Designing a nanobody against a DUF433 protein

The target is a DUF433 domain-containing protein from the Terrabacteria group of bacteria, possibly just one domain of it.

Target sequence: MPLPWIEKSQPEWNFLVSRPHKWRKQLYIKGTKIPASTVWSGTRTNKLTPEEAAENWDIPLKAVLEAIKYCEQNRDLLKMEALEERHLLEAAGIICEPEDSH

Starting nanobody: EVQLVESGGGLVQAGGFLRLSCELRGSTRIFKFMAWFRQAPGKEREFVAGMNSGGTTYEFVKGRFTISRDNAKSTVYLQMSSLKPEDTAIYFCARKAYDYSLIDADDYDYWGRGTQVTVSS

Computed backbone of the complex, before any changes:
Amino acid sequence: MPLPWIEKSQPEWNFLVSRPHKWRKQLYIKGTKIPASTVWSGTRTNKLTPEEAAENWDIPLKAVLEAIKYCEQNRDLLKMEALEERHLLEAAGIICEPEDSH
Amino acid sequence: EVQLVESGGGLVQAGGFLRLSCELRGSTRIFKFMAWFRQAPGKEREFVAGMNSGGTTYEFVKGRFTISRDNAKSTVYLQMSSLKPEDTAIYFCARKAYDYSLIDADDYDYWGRGTQVTVSS
Repeated sequence: MPLPWIEKSQPEWNFLVSRPHKWRKQLYIKGTKIPASTVWSGTRTNKLTPEEAAENWDIPLKAVLEAIKYCEQNRDLLKMEALEERHLLEAAGIICEPEDSH
Repeated sequence: EVQLVESGGGLVQAGGFLRLSCELRGSTRIFKFMAWFRQAPGKEREFVAGMNSGGTTYEFVKGRFTISRDNAKSTVYLQMSSLKPEDTAIYFCARKAYDYSLIDADDYDYWGRGTQVTVSS
């Protein structure tokens, strides 16, 4: 099957797309498998400027800015997905523990 | 160019502890998904512990090992306690750029050379 239908464009986001996933519903950086929350959390935790984050993830600056804005607007979804990931990992014998609850 | 440099391995008695270090070198100071794997003789590499870019740790429930990091030093640690002879292995630091599979070694794009941990009874 060709890969072009893996991503689905979102009208309000130029650099974020949806991707099929068993339980993750959040948006991803266009052209990658990187969830928006990965960029948002990593940028905050590592105290990066958006420009530094763009370099780190090899993505456009505007994608970083969209990821940050999207995640701030969707905190409840991201919390729910973190809990689901934790549940699945714990069933496999792995516990996950956030460094920071923000 | 990204380099991962492990240190802290050695010979230790059962019941002892060690702290392994993995320094991230190169033009980036940013931790993506970082993990420790180990490989005992005749075995496949197995996941030990990991940490995502946001600082969430992934550790076995009954494990004796804790992953941590120091962002200022660009270093990830594995604190090993209550060591047993079966923990004898080469311990590898690894990194991947994206959230794909946690425990599959084939998804990691950078590897250190490993540090030997030997636990004597």

The site spans a helical surface around target T45, N46, N56 and L89, a strand from I94 to P98, and loops carrying R24, K33 and E99. Numbering is sequential along each chain, with no antibody scheme. Nothing was tested in the lab: structures and binding effects are all computed. Each step makes swaps in the best nanobody so far, called the working design.

What do K32→D in CDR1 and A97→V in CDR3 do? K32 hydrogen-bonds to the backbone of target N56 and lies against N56 and W57, while A97 grazes target I34 and W57. The ranking is about level, so the starting design stays. The variant has no reliable pose, which leaves its contacts unknown.

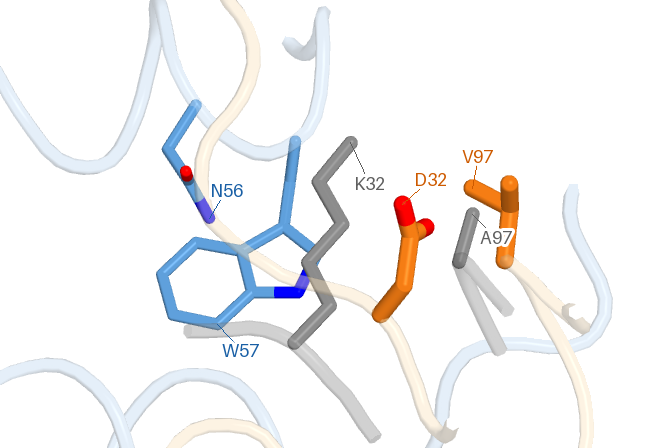
K32→D and A97→V near target N56 and W57, with old side chains gray, new ones orange and target residues blue. These views use one predicted model apiece and draw its polar contacts as dashes; the text follows the consensus of the predictions, so the two can differ.

How about T57→H in CDR2 with D99→I in CDR3? T57 pairs backbone to backbone with target E97, and D99 forms a salt bridge with target R24. Predicted affinity falls. The pose is uncertain; isoleucine cannot make that salt bridge, but either swap could be responsible.

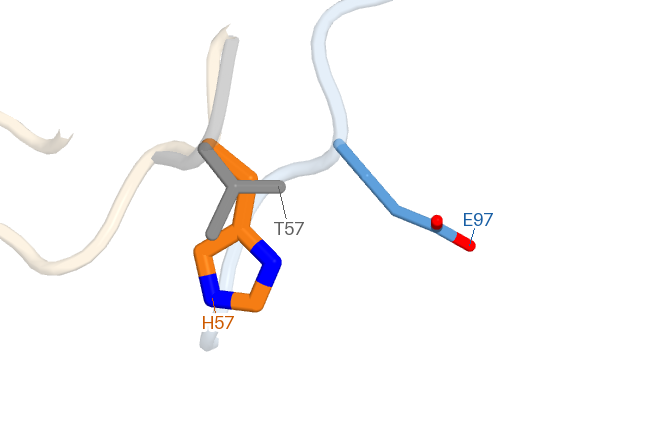
T57→H near target E97, overlaid on the earlier pose.

What happens with G54→H, G55→R and T56→R in CDR2? The G54 backbone hydrogen-bonds to target T45, G55 brushes target E97 and E99, and T56 rests on target C96, E97 and P98. This variant ranks lower and cannot be placed with confidence. So much added bulk may crowd the loop.

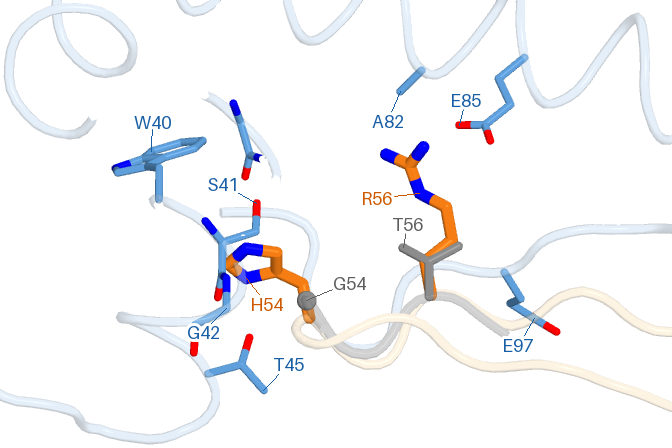
T56→R and G54→H among target residues including S41, T45 and E97, overlaid on the earlier pose.

What of the aromatic swaps F31→W, Y58→F and Y98→F, one in each CDR? F31 just reaches target N46, Y58 lies on target L89 and C96, and Y98 meets target K33. The design is predicted to bind more weakly. Without a dependable pose, the larger ring and the missing hydroxyls are all suspects.

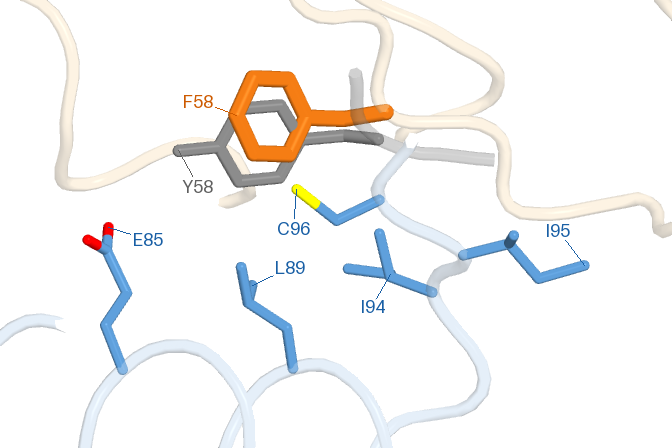
Y58→F near target L89, I94 and C96.

How does S53→R fare alone? This CDR2 serine hydrogen-bonds through its backbone to target N46. It ranks lower as arginine, with no clear pose. The long, charged side chain may not fit where the backbone comes so close.

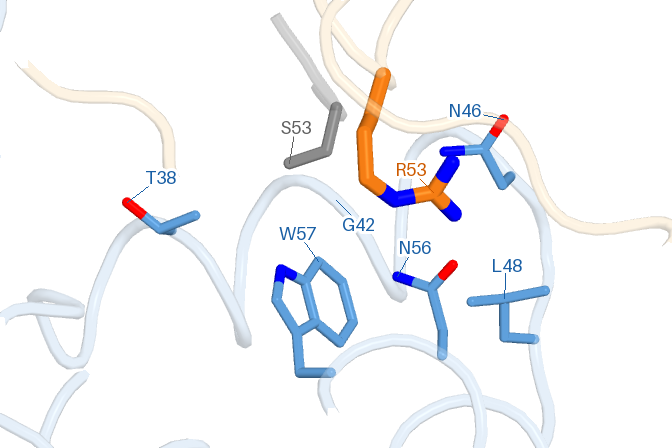
S53→R near target G42, N46 and N56.

What follows from D99→P and L102→N in CDR3? D99 pairs with the charge of target R24, and L102 sits against target L89. Predicted affinity drops, and the pose is unresolved. Losing the charge, stiffening the loop or putting a polar group beside a leucine could each contribute.

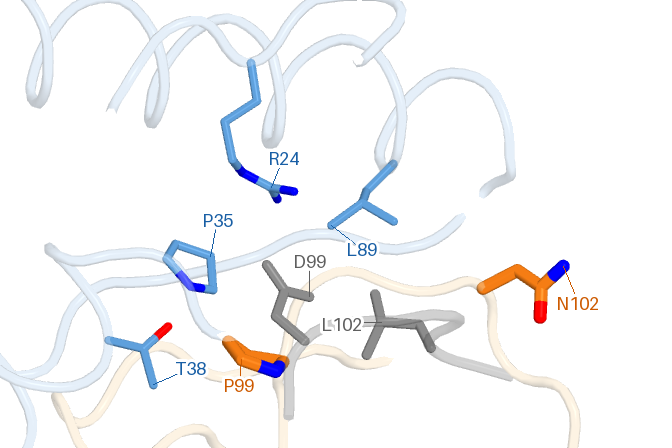
D99→P and L102→N near target R24, P35 and L89, overlaid on the earlier pose.

And S53→H, Y58→L and Y98→I together? The old residues contact the target at N46, at L89 and C96, and at K33, respectively. The combination ranks lower. No trustworthy pose emerges, so losing the flat rings is only one possible cause.

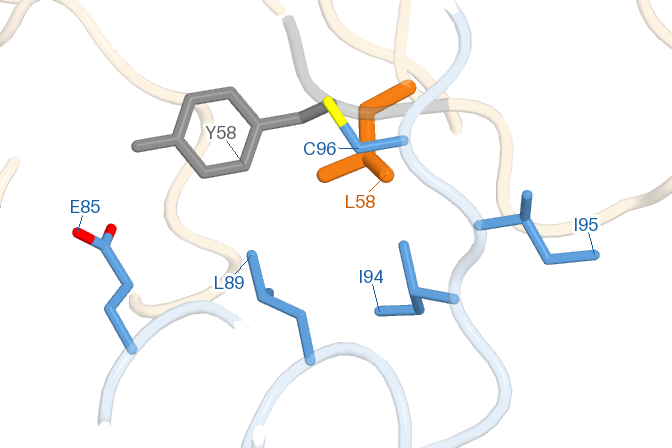
Y58→L near target L89, I94 and C96.

What does F33→Y do in CDR1? F33 has no consistent contact with the target. The variant is predicted to bind more weakly. Its pose is uncertain, and the contacts offer no explanation.

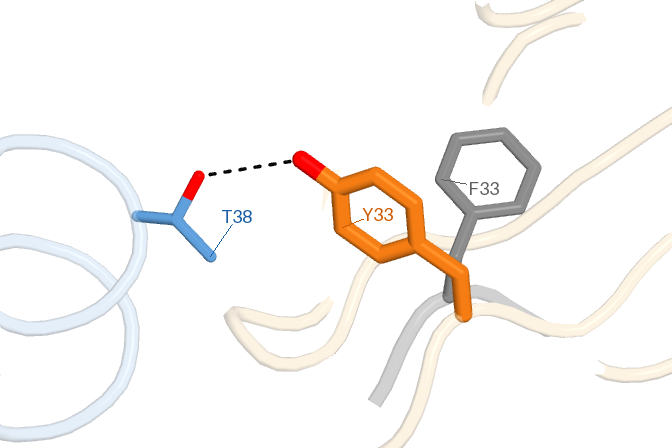
F33→Y near target T38.

What about G54→A with G55→H? G54 has its backbone bond to target T45, and G55 only skims target E97 and E99. Predicted affinity rises sharply, and this becomes the working design. A54 nestles against target S41, while H55 lies on target T45 and E99 and hydrogen-bonds to N46 and E99. CDR1 shifts too: F31 takes over from I30 against target N46 and L48 and gains a backbone bond to N56, while K32 leaves target W57. Histidine offers both a flat face and polar nitrogens, which plausibly suits this polar patch, though the swaps share the credit.

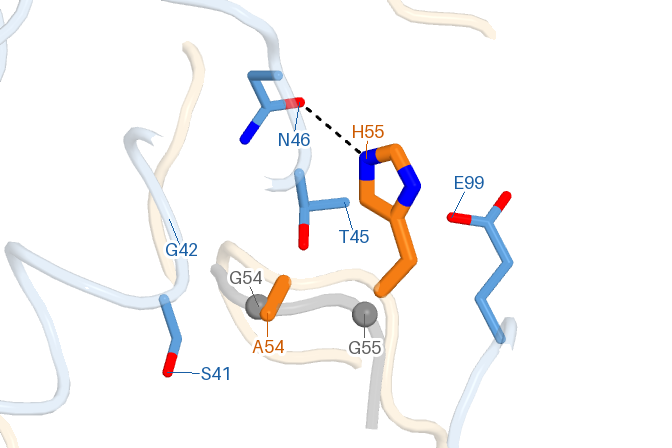
G55→H and G54→A near target S41, T45, N46 and E99.

Where does E59→M lead? E59, in CDR2, pairs its backbone with that of target I95. The design ranks lower. M59 keeps the pairing and binder K62 reaches I95, but binder V61 loses its bond and contact with target G93, and T56 leaves target C96. The swap seems to loosen the neighbors' hold on the strand.

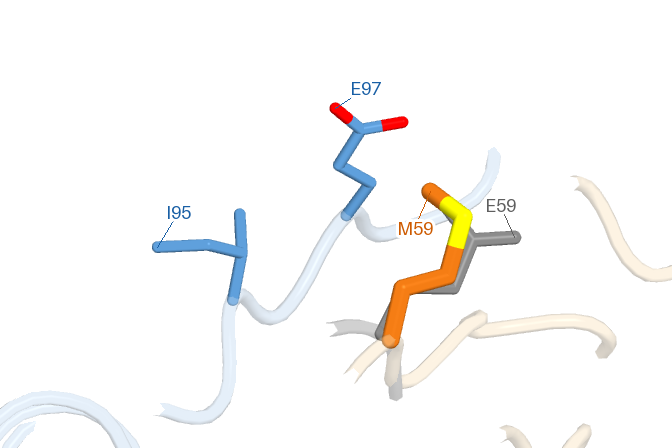
E59→M near target I95 and E97.

What is the effect of Y98→Q? The tyrosine rests against target K33. Predicted affinity falls steeply. Q98 touches both K33 and I34, yet in CDR1, R29 loses its contact with target N56 and F31 its backbone bond there. The ring may help seat the nanobody in a way a flexible amide cannot.

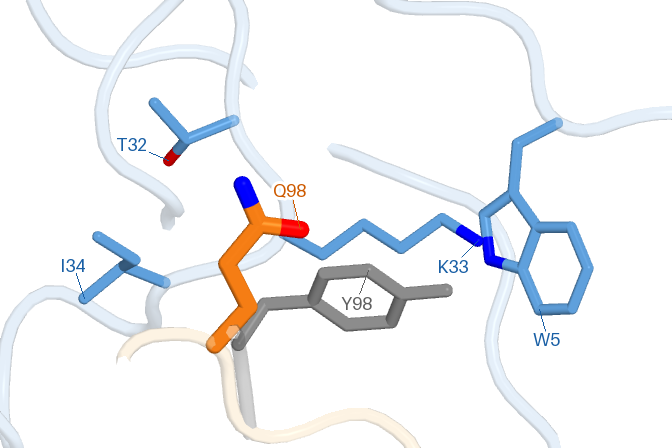
Y98→Q near target K33 and I34.

How does H55→V turn out? H55 touches target T45 and E99 and hydrogen-bonds to N46 and E99. The variant ranks far lower and has no reliable pose. Valine's side chain cannot hydrogen-bond, and since A54 is still present, the result suggests that the histidine itself matters.

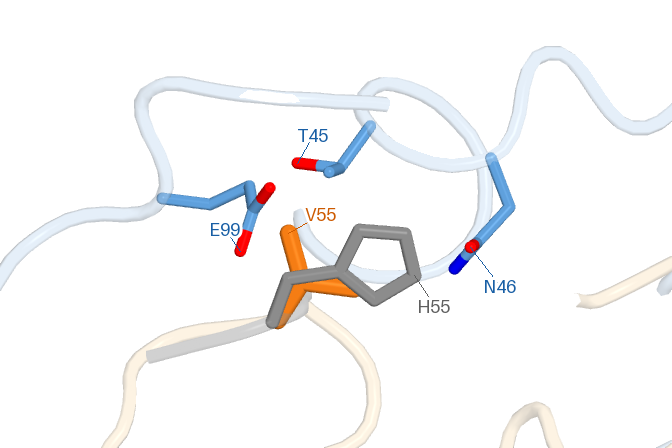
H55→V near target T45, N46 and E99.

What does F31→Y bring? F31 lies against target N46, L48 and N56, with a backbone bond to N56. The design is predicted to bind more tightly, and the swap is kept. Y31 makes the same contacts, and K32 returns to target W57. A hydroxyl may suit the asparagine-lined surroundings, but no new hydrogen bond appears to explain the gain.

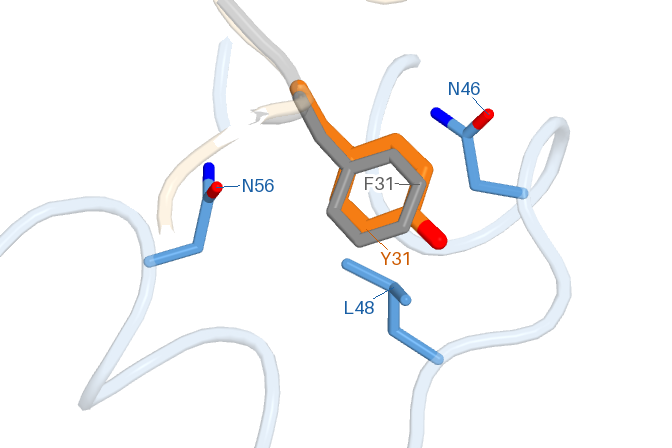
F31→Y near target N46, L48 and N56.

What comes of A97→D, Y100→G and I103→L in CDR3? A97 now touches target I34 and bonds through its backbone to W57. Y100 covers target R24, Y28 and P35 and hydrogen-bonds to the K33 backbone, while I103 grazes target I94. The set ranks higher, and all three swaps enter the working design. D97 keeps alanine's contacts, G100 only brushes target R24 and E85, L103 settles onto I94, and K32 again leaves W57. Better hydrophobic packing or a more flexible loop may outweigh the lost tyrosine, but no swap is isolated.

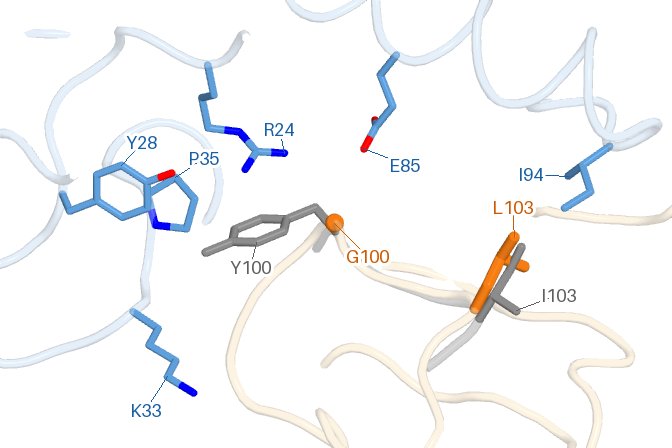
Y100→G and I103→L near target R24, Y28, K33, P35 and I94.

What happens on making Y31→R? Y31 sits against target N46, L48 and N56 and has a backbone bond to N56. Predicted affinity drops a long way. R31 keeps that bond and adds one to N46, but no longer packs against N56, and binder I30 loses its own backbone bond to N56. A ring probably fills this spot better than a flexible, charged chain.

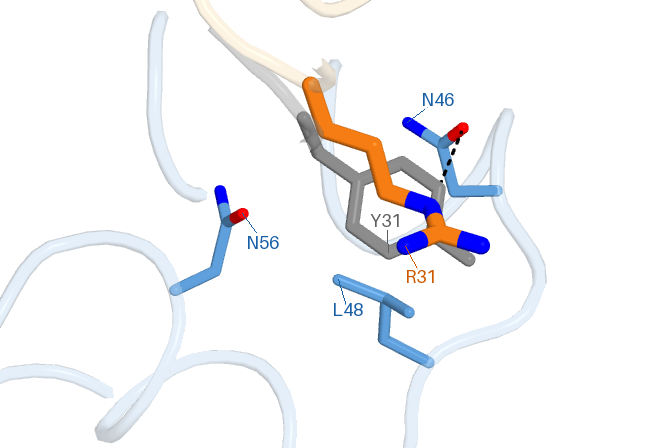
Y31→R near target N46, L48 and N56.

What difference does D99→E make? In the working design, D99 touches target T38 and bonds to it through the backbone. Predicted affinity is essentially unchanged, and D99 stays. The glutamate forms a salt bridge with target R24, hydrogen-bonds to Y28 and the K33 backbone, and lies against R24, Y28 and P35. Meanwhile binder Y98 loses K33, so the new arrangement looks like an even trade.

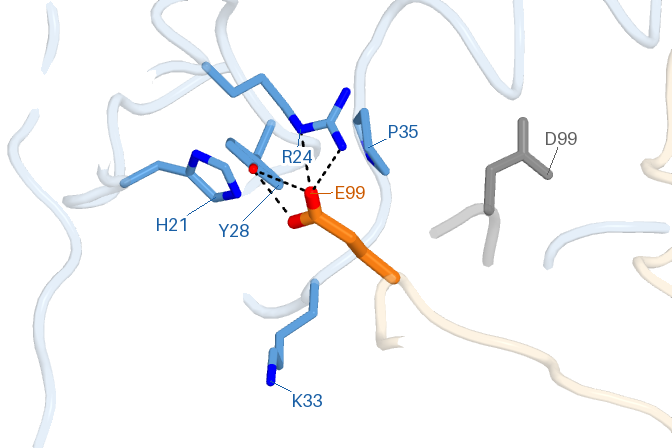
D99→E near target R24, Y28, K33 and P35, with the old binder overlaid on the new pose.

How does D97→Y compare? D97 contacts target I34 and has a backbone bond to W57. The variant ranks lower. Y97 only skims target I34, W57 and D58, and binder Y98 loses I34, although binder T28 gains a hydrogen bond to target E55. The ring may be too big for a space that takes alanine or aspartate.

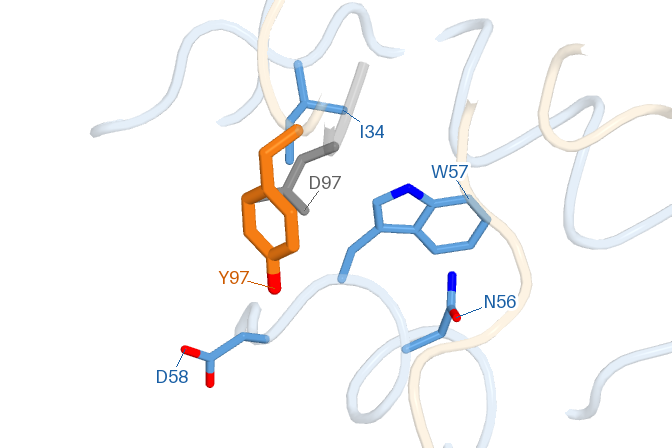
D97→Y near target I34, W57 and D58.

What do Y31→F, S53→R and Y98→F do together? Y31 meets target N46, L48 and N56, the S53 backbone bonds to N46, and Y98 lies on target K33 and I34. The design is predicted to bind much more weakly, and its pose is uncertain. F31 has already ranked below Y31, and R53 below S53, so Y98→F cannot be judged from this step.

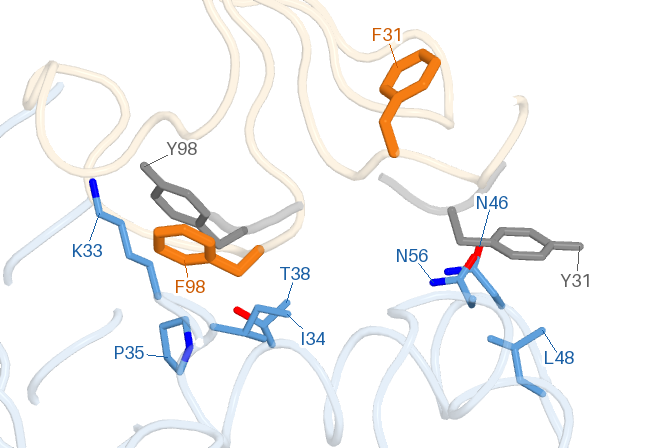
Y98→F and Y31→F near target K33, I34, N46, L48 and N56.

And what of S53→Y, Y58→S and L102→F? S53 has its backbone bond to target N46, Y58 covers target L89 and C96, and L102 also meets L89. This variant ranks far lower, with no dependable pose. Crowding at 53 or disturbed packing around L89 could be the cause.

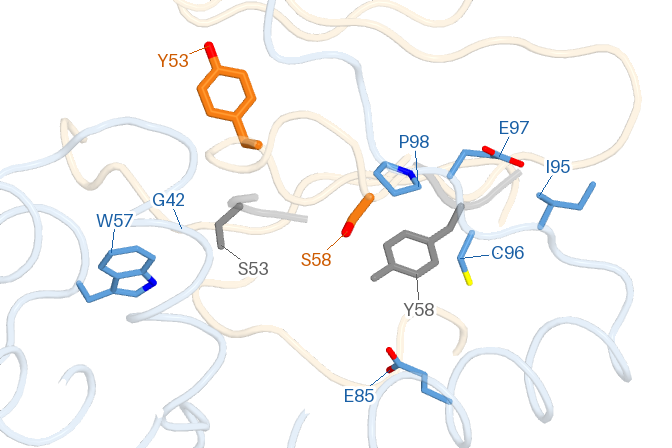
Y58→S and S53→Y among target residues including G42, W57 and C96, overlaid on the earlier pose.

The best design overall carries F31→Y, G54→A, G55→H, A97→D, Y100→G and I103→L. It ranks far above the start, and its interface is modelled with confidence.

Final nanobody: EVQLVESGGGLVQAGGFLRLSCELRGSTRIYKFMAWFRQAPGKEREFVAGMNSAHTTYEFVKGRFTISRDNAKSTVYLQMSSLKPEDTAIYFCARKDYDGSLLDADDYDYWGRGTQVTVSS

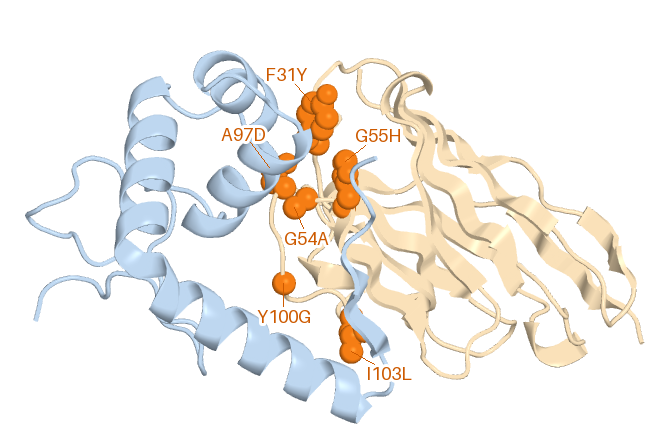
The final complex, with the target pale blue, the binder pale orange and side chains that differ from the start as orange spheres.

Against the target's polar patch at S41, T45 and N46, the predictions favor small binder residues at 53 and 54, followed by a histidine at 55 that can both pack and hydrogen-bond. Around target L48 and N56 they favor an aromatic ring at 31, tyrosine over phenylalanine, with binder R29 forming salt bridges nearby to target E55 and D58.

Along the target strand, the favored design pairs the backbones of binder T57, E59 and V61 with target E97, I95 and G93. Binder F47, F60 and L103 cover target I94, while Y58 and L102 cover L89, though these side chains were never varied alone. Near target K33 and I34, the predictions favor a compact residue at 97 and tyrosine at 98, and accept either acidic residue at 99.

They disfavor arginine at 31 or 53, tyrosine at 33 or 97, valine at 55, methionine at 59 and glutamine at 98. Judge each swap by the whole interface, since a new contact can come at the cost of those its neighbors make.